# Nanobody variants against frataxin from Hexamita inflata

Target, frataxin from Hexamita inflata (the sequence may be one domain of it): MNSHVCKCEPFTAIADKCLEEVTKYIDKKLPDAETKESHGVFAFKTDAGEFVLNRQVPEKQMWLSSPVSGPSHFDYVQNRFYEKNKKIGLSELLEKEIDQILKQ
Starting nanobody, numbered sequentially like the target: QVKLEESGGGLVQAGGSLRLSCAASGRTFDIIMMGWFRQTPGKERELVAAIFIDYTAPHYADSVKGRFTISRDNAKSTVYLQMNSLKPEDTAVYYCAAQTPDDDTYYWGPGTQVTVSS

Structures and outcomes alike are computed: a structure prediction model scores each interface, and that score, not a laboratory assay, decides whether a variant counts as better or worse.

1. The variant p.Ile32Val + p.Asp104Tyr, with one substitution in CDR1 and one in CDR3, is predicted to bind far worse than the starting design, which remains the parent. In the parent, Ile32 makes only slight contact with the target's His39, and Asp104 only grazes Thr12, Val57 and Pro58. The model settles on no reliable placement for the variant, so its new contacts can't be read. Val merely trims Ile, while Tyr replaces a small acid with a large aromatic ring, but the pair doesn't show which change matters.

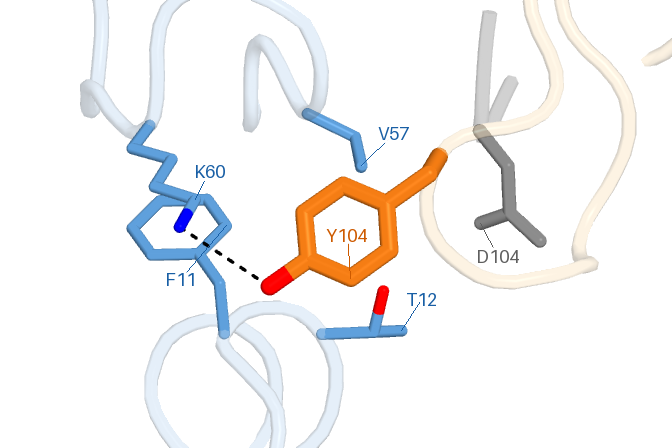
p.Asp104Tyr near target residues Phe11, Thr12, Val57 and Lys60, with the old side chain gray, the new one orange and the target blue. Dashes in these pictures mark polar contacts in a single prediction; only those that persist from model to model count as bonds in the text.

2. With p.Ile32Lys alone, in CDR1, the nanobody is much less likely to bind, by the model. The parent is unchanged. Ile32 has little to lose here, since it only brushes the target's His39, and the variant's own pose is too uncertain to show where Lys32 goes. One possible reason is that Lys brings a positive charge to a face of the target that already carries Arg55.

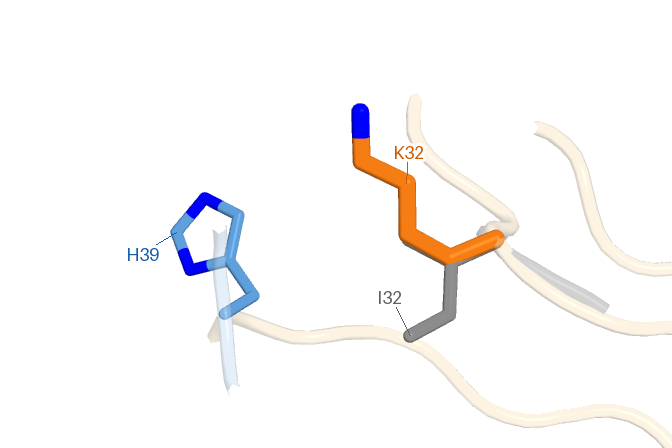
p.Ile32Lys beside the target's His39, with the variant laid onto the earlier design's pose.

3. The variant p.Ala57Gln + p.Asp103Ser, in CDR2 and CDR3, is predicted to bind worse, and the parent stays as it was. Gln57 reaches the target's Gly70 and Pro71, where Ala57 had only slight contact with Ser65. Binder Asp54 also gains a salt bridge with the target's Lys36, and His59 gains a hydrogen bond to Ser65. Against that, Ser103 gives up the salt bridge that Asp103 makes with the target's Arg55. Loss of that charge pair may outweigh the gains, although the two substitutions aren't separated here.

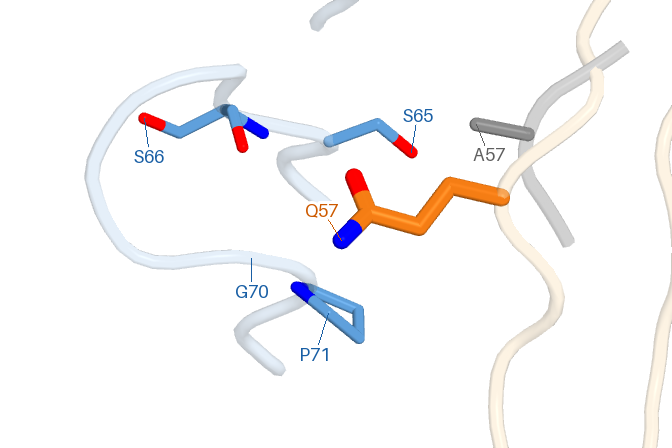
p.Ala57Gln near target residues Ser65, Ser66, Gly70 and Pro71.

4. On its own, p.Asp103Ser in CDR3 is predicted to be strongly damaging, so the parent is kept. Asp103 pairs with the target's Arg55 in a salt bridge. Ser has no charge to offer that Arg, which is a likely reason for the drop. No trustworthy pose emerges for the variant, so any replacement contact is unknown.

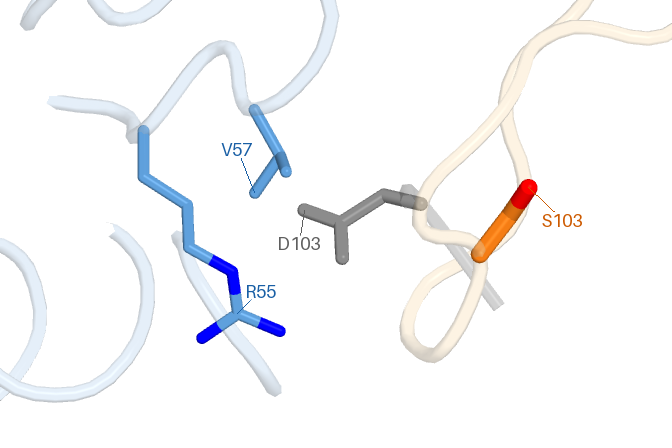
p.Asp103Ser near target residues Arg55 and Val57.

5. The substitution p.Tyr106Ala, in CDR3, is predicted to be highly damaging, and the parent doesn't change. Tyr106 does two jobs: it hydrogen-bonds to the target's Gln56 and packs against Pro58 and Glu59. Ala has neither the ring nor the hydroxyl, so it probably can't do either one. The model gives no dependable pose from which to check this.

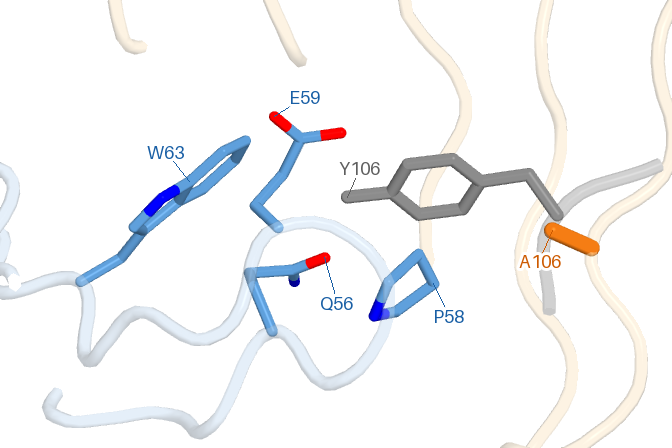
p.Tyr106Ala near target residues Gln56, Pro58, Glu59 and Trp63, with the variant laid onto the earlier design's pose.

6. Replacing the same CDR3 acid with a hydrophobic residue, p.Asp103Leu is predicted to bind worse, though the fall is smaller than with Ser. The parent stays in place. Leu, like Ser, can't form the salt bridge to the target's Arg55, which probably accounts for at least part of the loss. The contacts of Leu103 can't be read with confidence, so why it fares less badly than Ser is unclear.

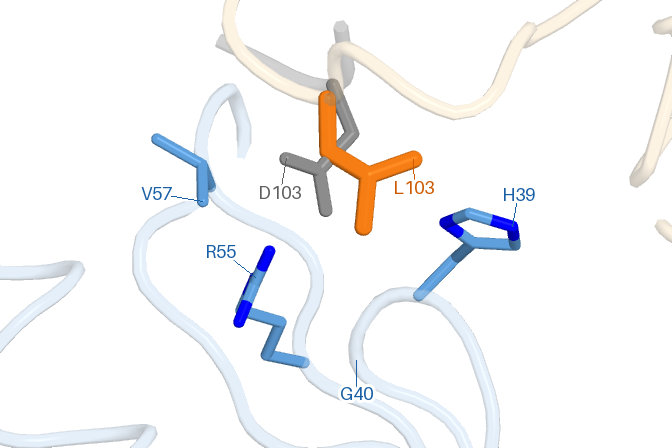
p.Asp103Leu near target residues His39, Gly40, Arg55 and Val57.

7. The variant p.Phe52Val + p.Tyr106Leu, in CDR2 and CDR3, is far less likely to bind, by the model, and isn't carried forward. In the parent, Phe52 packs on the target's Asn54 and Trp63, while Tyr106 bonds to Gln56 and packs on Pro58 and Glu59. Both substitutions remove an aromatic ring, and Leu106 also lacks the hydroxyl. The harm can't be divided between them, and the variant's pose is unreliable.

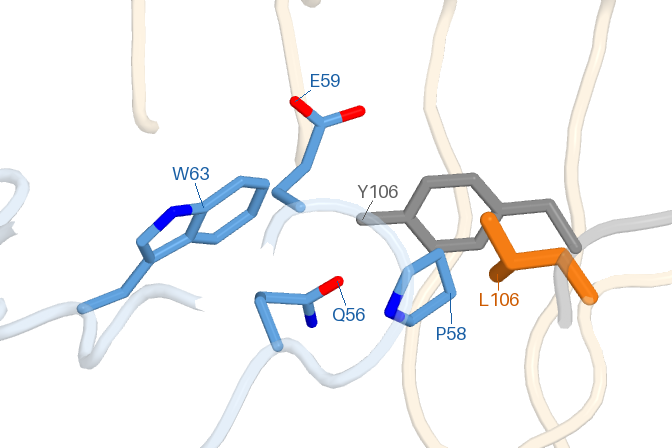
p.Tyr106Leu near target residues Gln56, Pro58, Glu59 and Trp63.

8. The variant p.Phe52Leu + p.Asp103Ser, in CDR2 and CDR3, is predicted to be advantageous. It becomes the new parent, so Leu52 and Ser103 are carried forward. Leu52 still packs on the target's Asn54 but no longer on Trp63, and Ser103 merely skims Val57 where Asp103 held Arg55. These contacts are fewer, so they don't explain the gain. Since p.Asp103Ser alone was predicted to be damaging, its effect seems to depend on what sits at position 52, but p.Phe52Leu alone is untested.

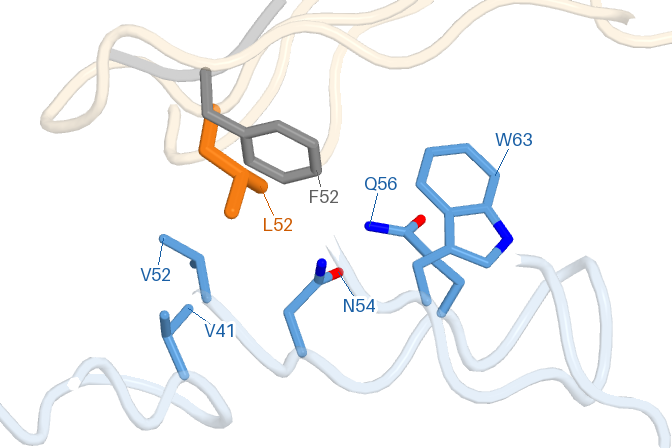
p.Phe52Leu near target residues Val41, Val52, Asn54, Gln56 and Trp63.

9. Built on that parent, p.Leu52Gln + p.Asp102Ala, in CDR2 and CDR3, is predicted to bind far worse. The parent keeps Leu52 and Asp102. Gln52 swaps packing on the target's Asn54 for a hydrogen bond to it, and binder Asp104 gains a salt bridge with Arg55, while Tyr106 stops packing on Glu59. Position 102 has no lasting target contact before or after. The new polar contacts evidently don't rescue the prediction, but this pair alone doesn't assign the blame.

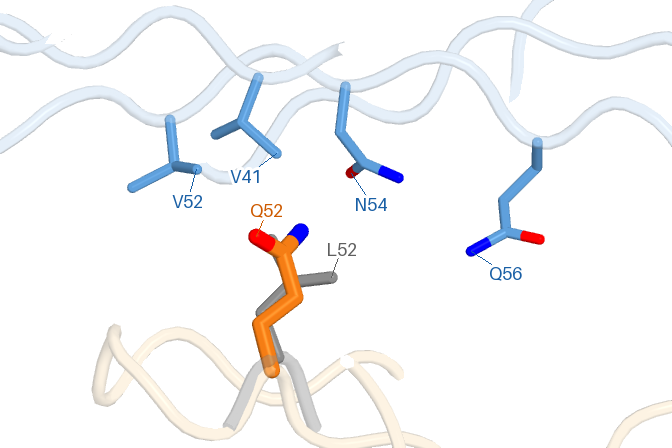
p.Leu52Gln near target residues Val41, Val52, Asn54 and Gln56.

10. The variant p.Tyr55Asn + p.Pro101Ala, in CDR2 and CDR3, is predicted to be severely damaging, and the parent stands. Tyr55 packs on the target's Val41, Ala43 and Val52, and Pro101 packs on His39. Asn is smaller and more polar than Tyr, so it probably suits that hydrophobic patch poorly. Ala101 may contribute too, and with no reliable pose the two can't be told apart.

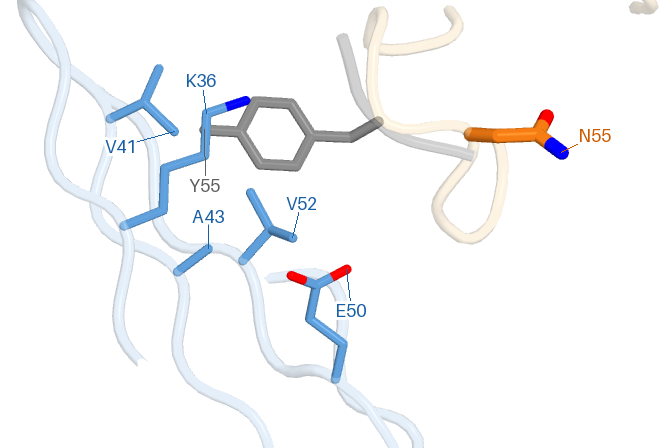
p.Tyr55Asn near target residues Lys36, Val41, Ala43, Glu50 and Val52.

11. Tested alone, p.Leu52Gln in CDR2 is again predicted to bind far worse, and Leu52 stays in the parent. This isolates the substitution: Gln52 is enough for a large loss without any change at position 102. It makes the same hydrogen bond to the target's Asn54, while His59 stops packing on Ser65. A likely reason is that burying a polar amide here costs more than the bond returns.

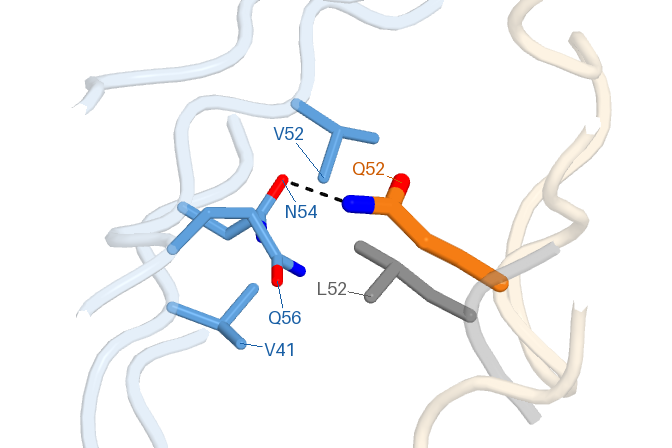
p.Leu52Gln, as a single substitution, near target residues Val41, Val52, Asn54 and Gln56.

12. The variant p.His59Phe + p.Asp104Tyr, in CDR2 and CDR3, is much less likely to bind, by the model, so the parent is retained. His59 is a busy residue, packing on the target's Trp63, Leu64, Ser65, Pro71 and His73 and hydrogen-bonding to His73. Phe keeps an aromatic ring but can't make that hydrogen bond. Asp104, which only touches Val57 and Pro58 lightly, loses its charge. Either change could be responsible, and the pose is too uncertain to help.

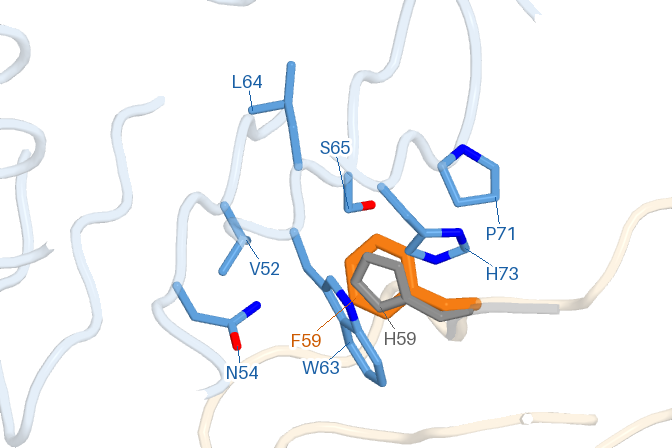
p.His59Phe near target residues Val52, Asn54, Trp63, Leu64, Ser65, Pro71 and His73, with the variant laid onto the earlier design's pose.

13. The substitution p.Ala50Phe, in CDR2, is predicted to be very damaging and leaves the parent unchanged. Ala50 packs its small side chain on the target's Trp63. Phe is far bulkier, and there is probably no room for it beside that large ring. The model finds no firm placement for the variant, so a clash is only a guess.

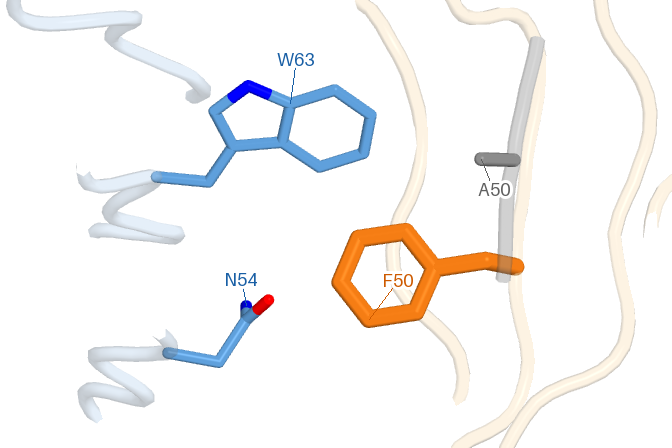
p.Ala50Phe near target residues Asn54 and Trp63.

14. In the current parent, p.Ile32Lys in CDR1 is predicted to bind better, and Lys32 is carried forward. Its side chain hydrogen-bonds to the backbone of the target's His39, which Ile32 only brushed. Elsewhere, Asp104 gains a salt bridge with Arg55, and Tyr106 trades packing on Glu59 for a hydrogen bond to it. The added polar contacts may explain the gain. The same substitution was predicted to be damaging in the starting design, so its value depends on the background, which now has Leu52 and Ser103.

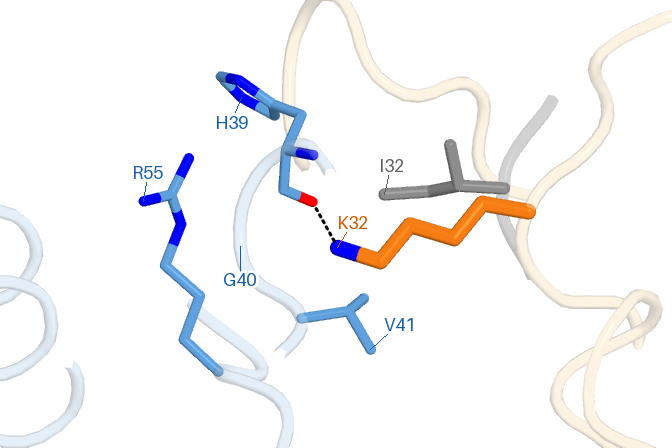
p.Ile32Lys near target residues His39, Gly40, Val41 and Arg55.

15. The substitution p.Asp104Gly, in CDR3, is predicted to bind far worse, and Asp104 remains in the parent. There it forms a salt bridge with the target's Arg55 and packs on Val57. Gly has no side chain, so it can do neither, which is the probable reason for the loss. The variant's pose is not reliable enough to show more.

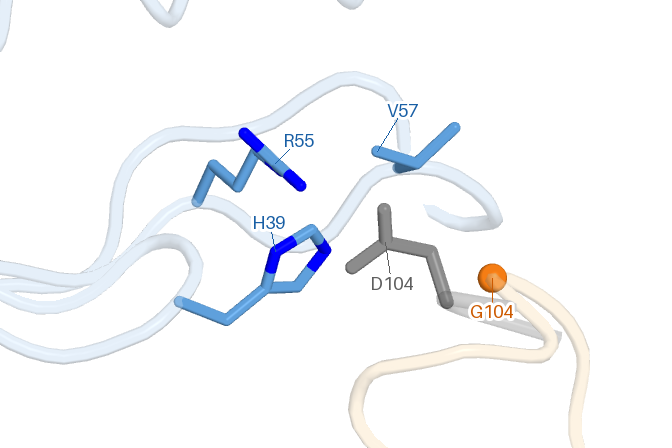
p.Asp104Gly near target residues His39, Arg55 and Val57, with the variant laid onto the earlier design's pose.

16. A smaller step at the CDR2 alanine, p.Ala50Thr is predicted to be damaging, less severely than Phe. The parent keeps Ala50. Thr50 still packs on the target's Trp63, so the listed contact doesn't explain the result. Thr is larger and more polar than Ala, and a tight fit against Trp63 would be consistent with both variants at this position.

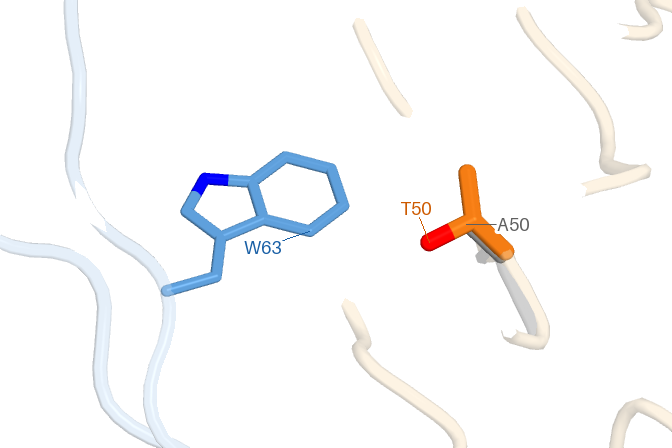
p.Ala50Thr beside the target's Trp63.

17. The variant p.Asp30Ser + p.Pro101Ile, in CDR1 and CDR3, is predicted to be advantageous, so Ser30 and Ile101 join the parent. Neither Asp30 nor Ser30 has a lasting target contact. Ile101 still packs on the target's His39 but loses the backbone hydrogen bond that Pro101 made to it. Tyr106 also loses its bond to Glu59, and Lys32 now lies near the like-charged Arg55. None of this accounts for the improvement, and the two substitutions aren't separated.

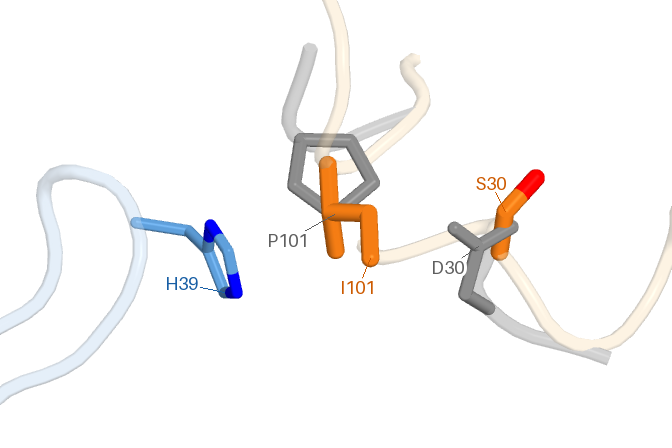
p.Pro101Ile and p.Asp30Ser, with the target's His39.

18. The substitution p.Met33Leu, in CDR1, is predicted to be tolerated, with about the same outcome as the parent, which keeps Met33. Met33 has only slight contact with the target's Gln56, whereas Leu33 packs on Trp63. Both are hydrophobic and of similar size, which may be why the exchange is nearly neutral. The extra packing brings no clear predicted benefit.

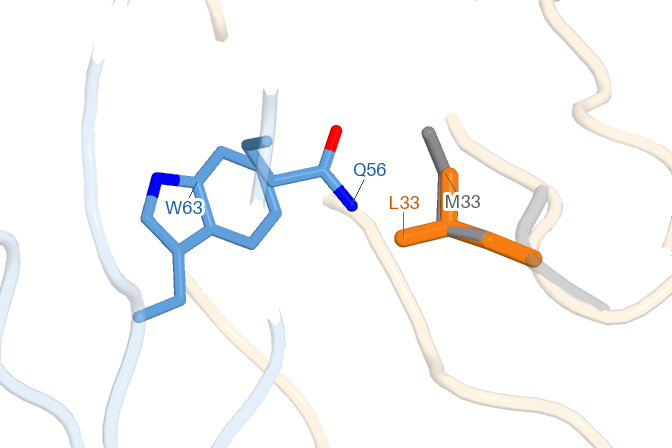
p.Met33Leu near target residues Gln56 and Trp63.

19. The substitution p.Leu52Ser, in CDR2, is predicted to be strongly damaging, and Leu52 stays. Leu52 packs on the target's Asn54. Ser is smaller and polar, so it probably can't replace that packing. No confident contacts can be read for Ser52, but the result agrees with the loss seen for Gln52.

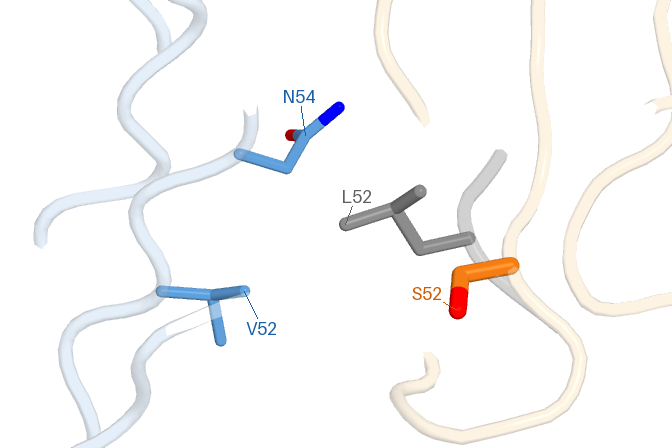
p.Leu52Ser near target residues Val52 and Asn54.

The overall best is the parent that emerges from variant 17, carrying Ser30, Lys32, Leu52, Ile101 and Ser103. It is predicted to bind far better than the starting design.

Final nanobody: QVKLEESGGGLVQAGGSLRLSCAASGRTFSIKMMGWFRQTPGKERELVAAILIDYTAPHYADSVKGRFTISRDNAKSTVYLQMNSLKPEDTAVYYCAAQTIDSDTYYWGPGTQVTVSS

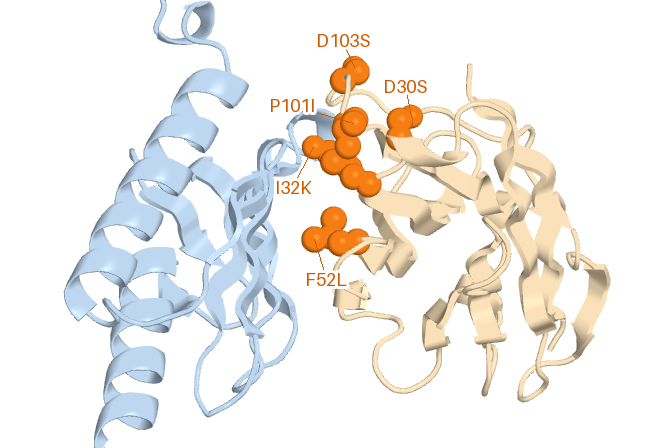
The whole final complex, with the target pale blue, the binder pale orange and the side chains that differ from the start shown as orange spheres.

## What this target wants from a binder

The predictions favor a mostly hydrophobic CDR2 with precise side-chain sizes. Position 52 wants Leu against the target's Asn54; polar Gln and Ser are each predicted to be strongly damaging there. Position 50 wants a small Ala beside Trp63, and larger side chains should be avoided. Tyr55, on the patch of Val41, Ala43 and Val52, and His59, around Trp63 and His73, are worth keeping, though they were changed only alongside other residues.

In CDR3, Tyr106 should stay for its ring and its hydrogen bond to Gln56, since Ala alone is predicted to cost a great deal. An acid facing the target's Arg55 also matters. Asp104 fills that role in the final design, and removing its side chain is predicted to be very damaging. Asp103 matters in the starting design, yet Ser103 is accepted together with Leu52. Ile101 against His39 is a reasonable choice, but its benefit was seen only together with Ser30.

In CDR1, Lys32 can reach the backbone of His39, but it is favored only in the later background, so it should be tested in context. Position 33 accepts either Met or Leu. Phe37, Leu47 and Gln99 also touch the target, but they were never varied, so their importance remains open.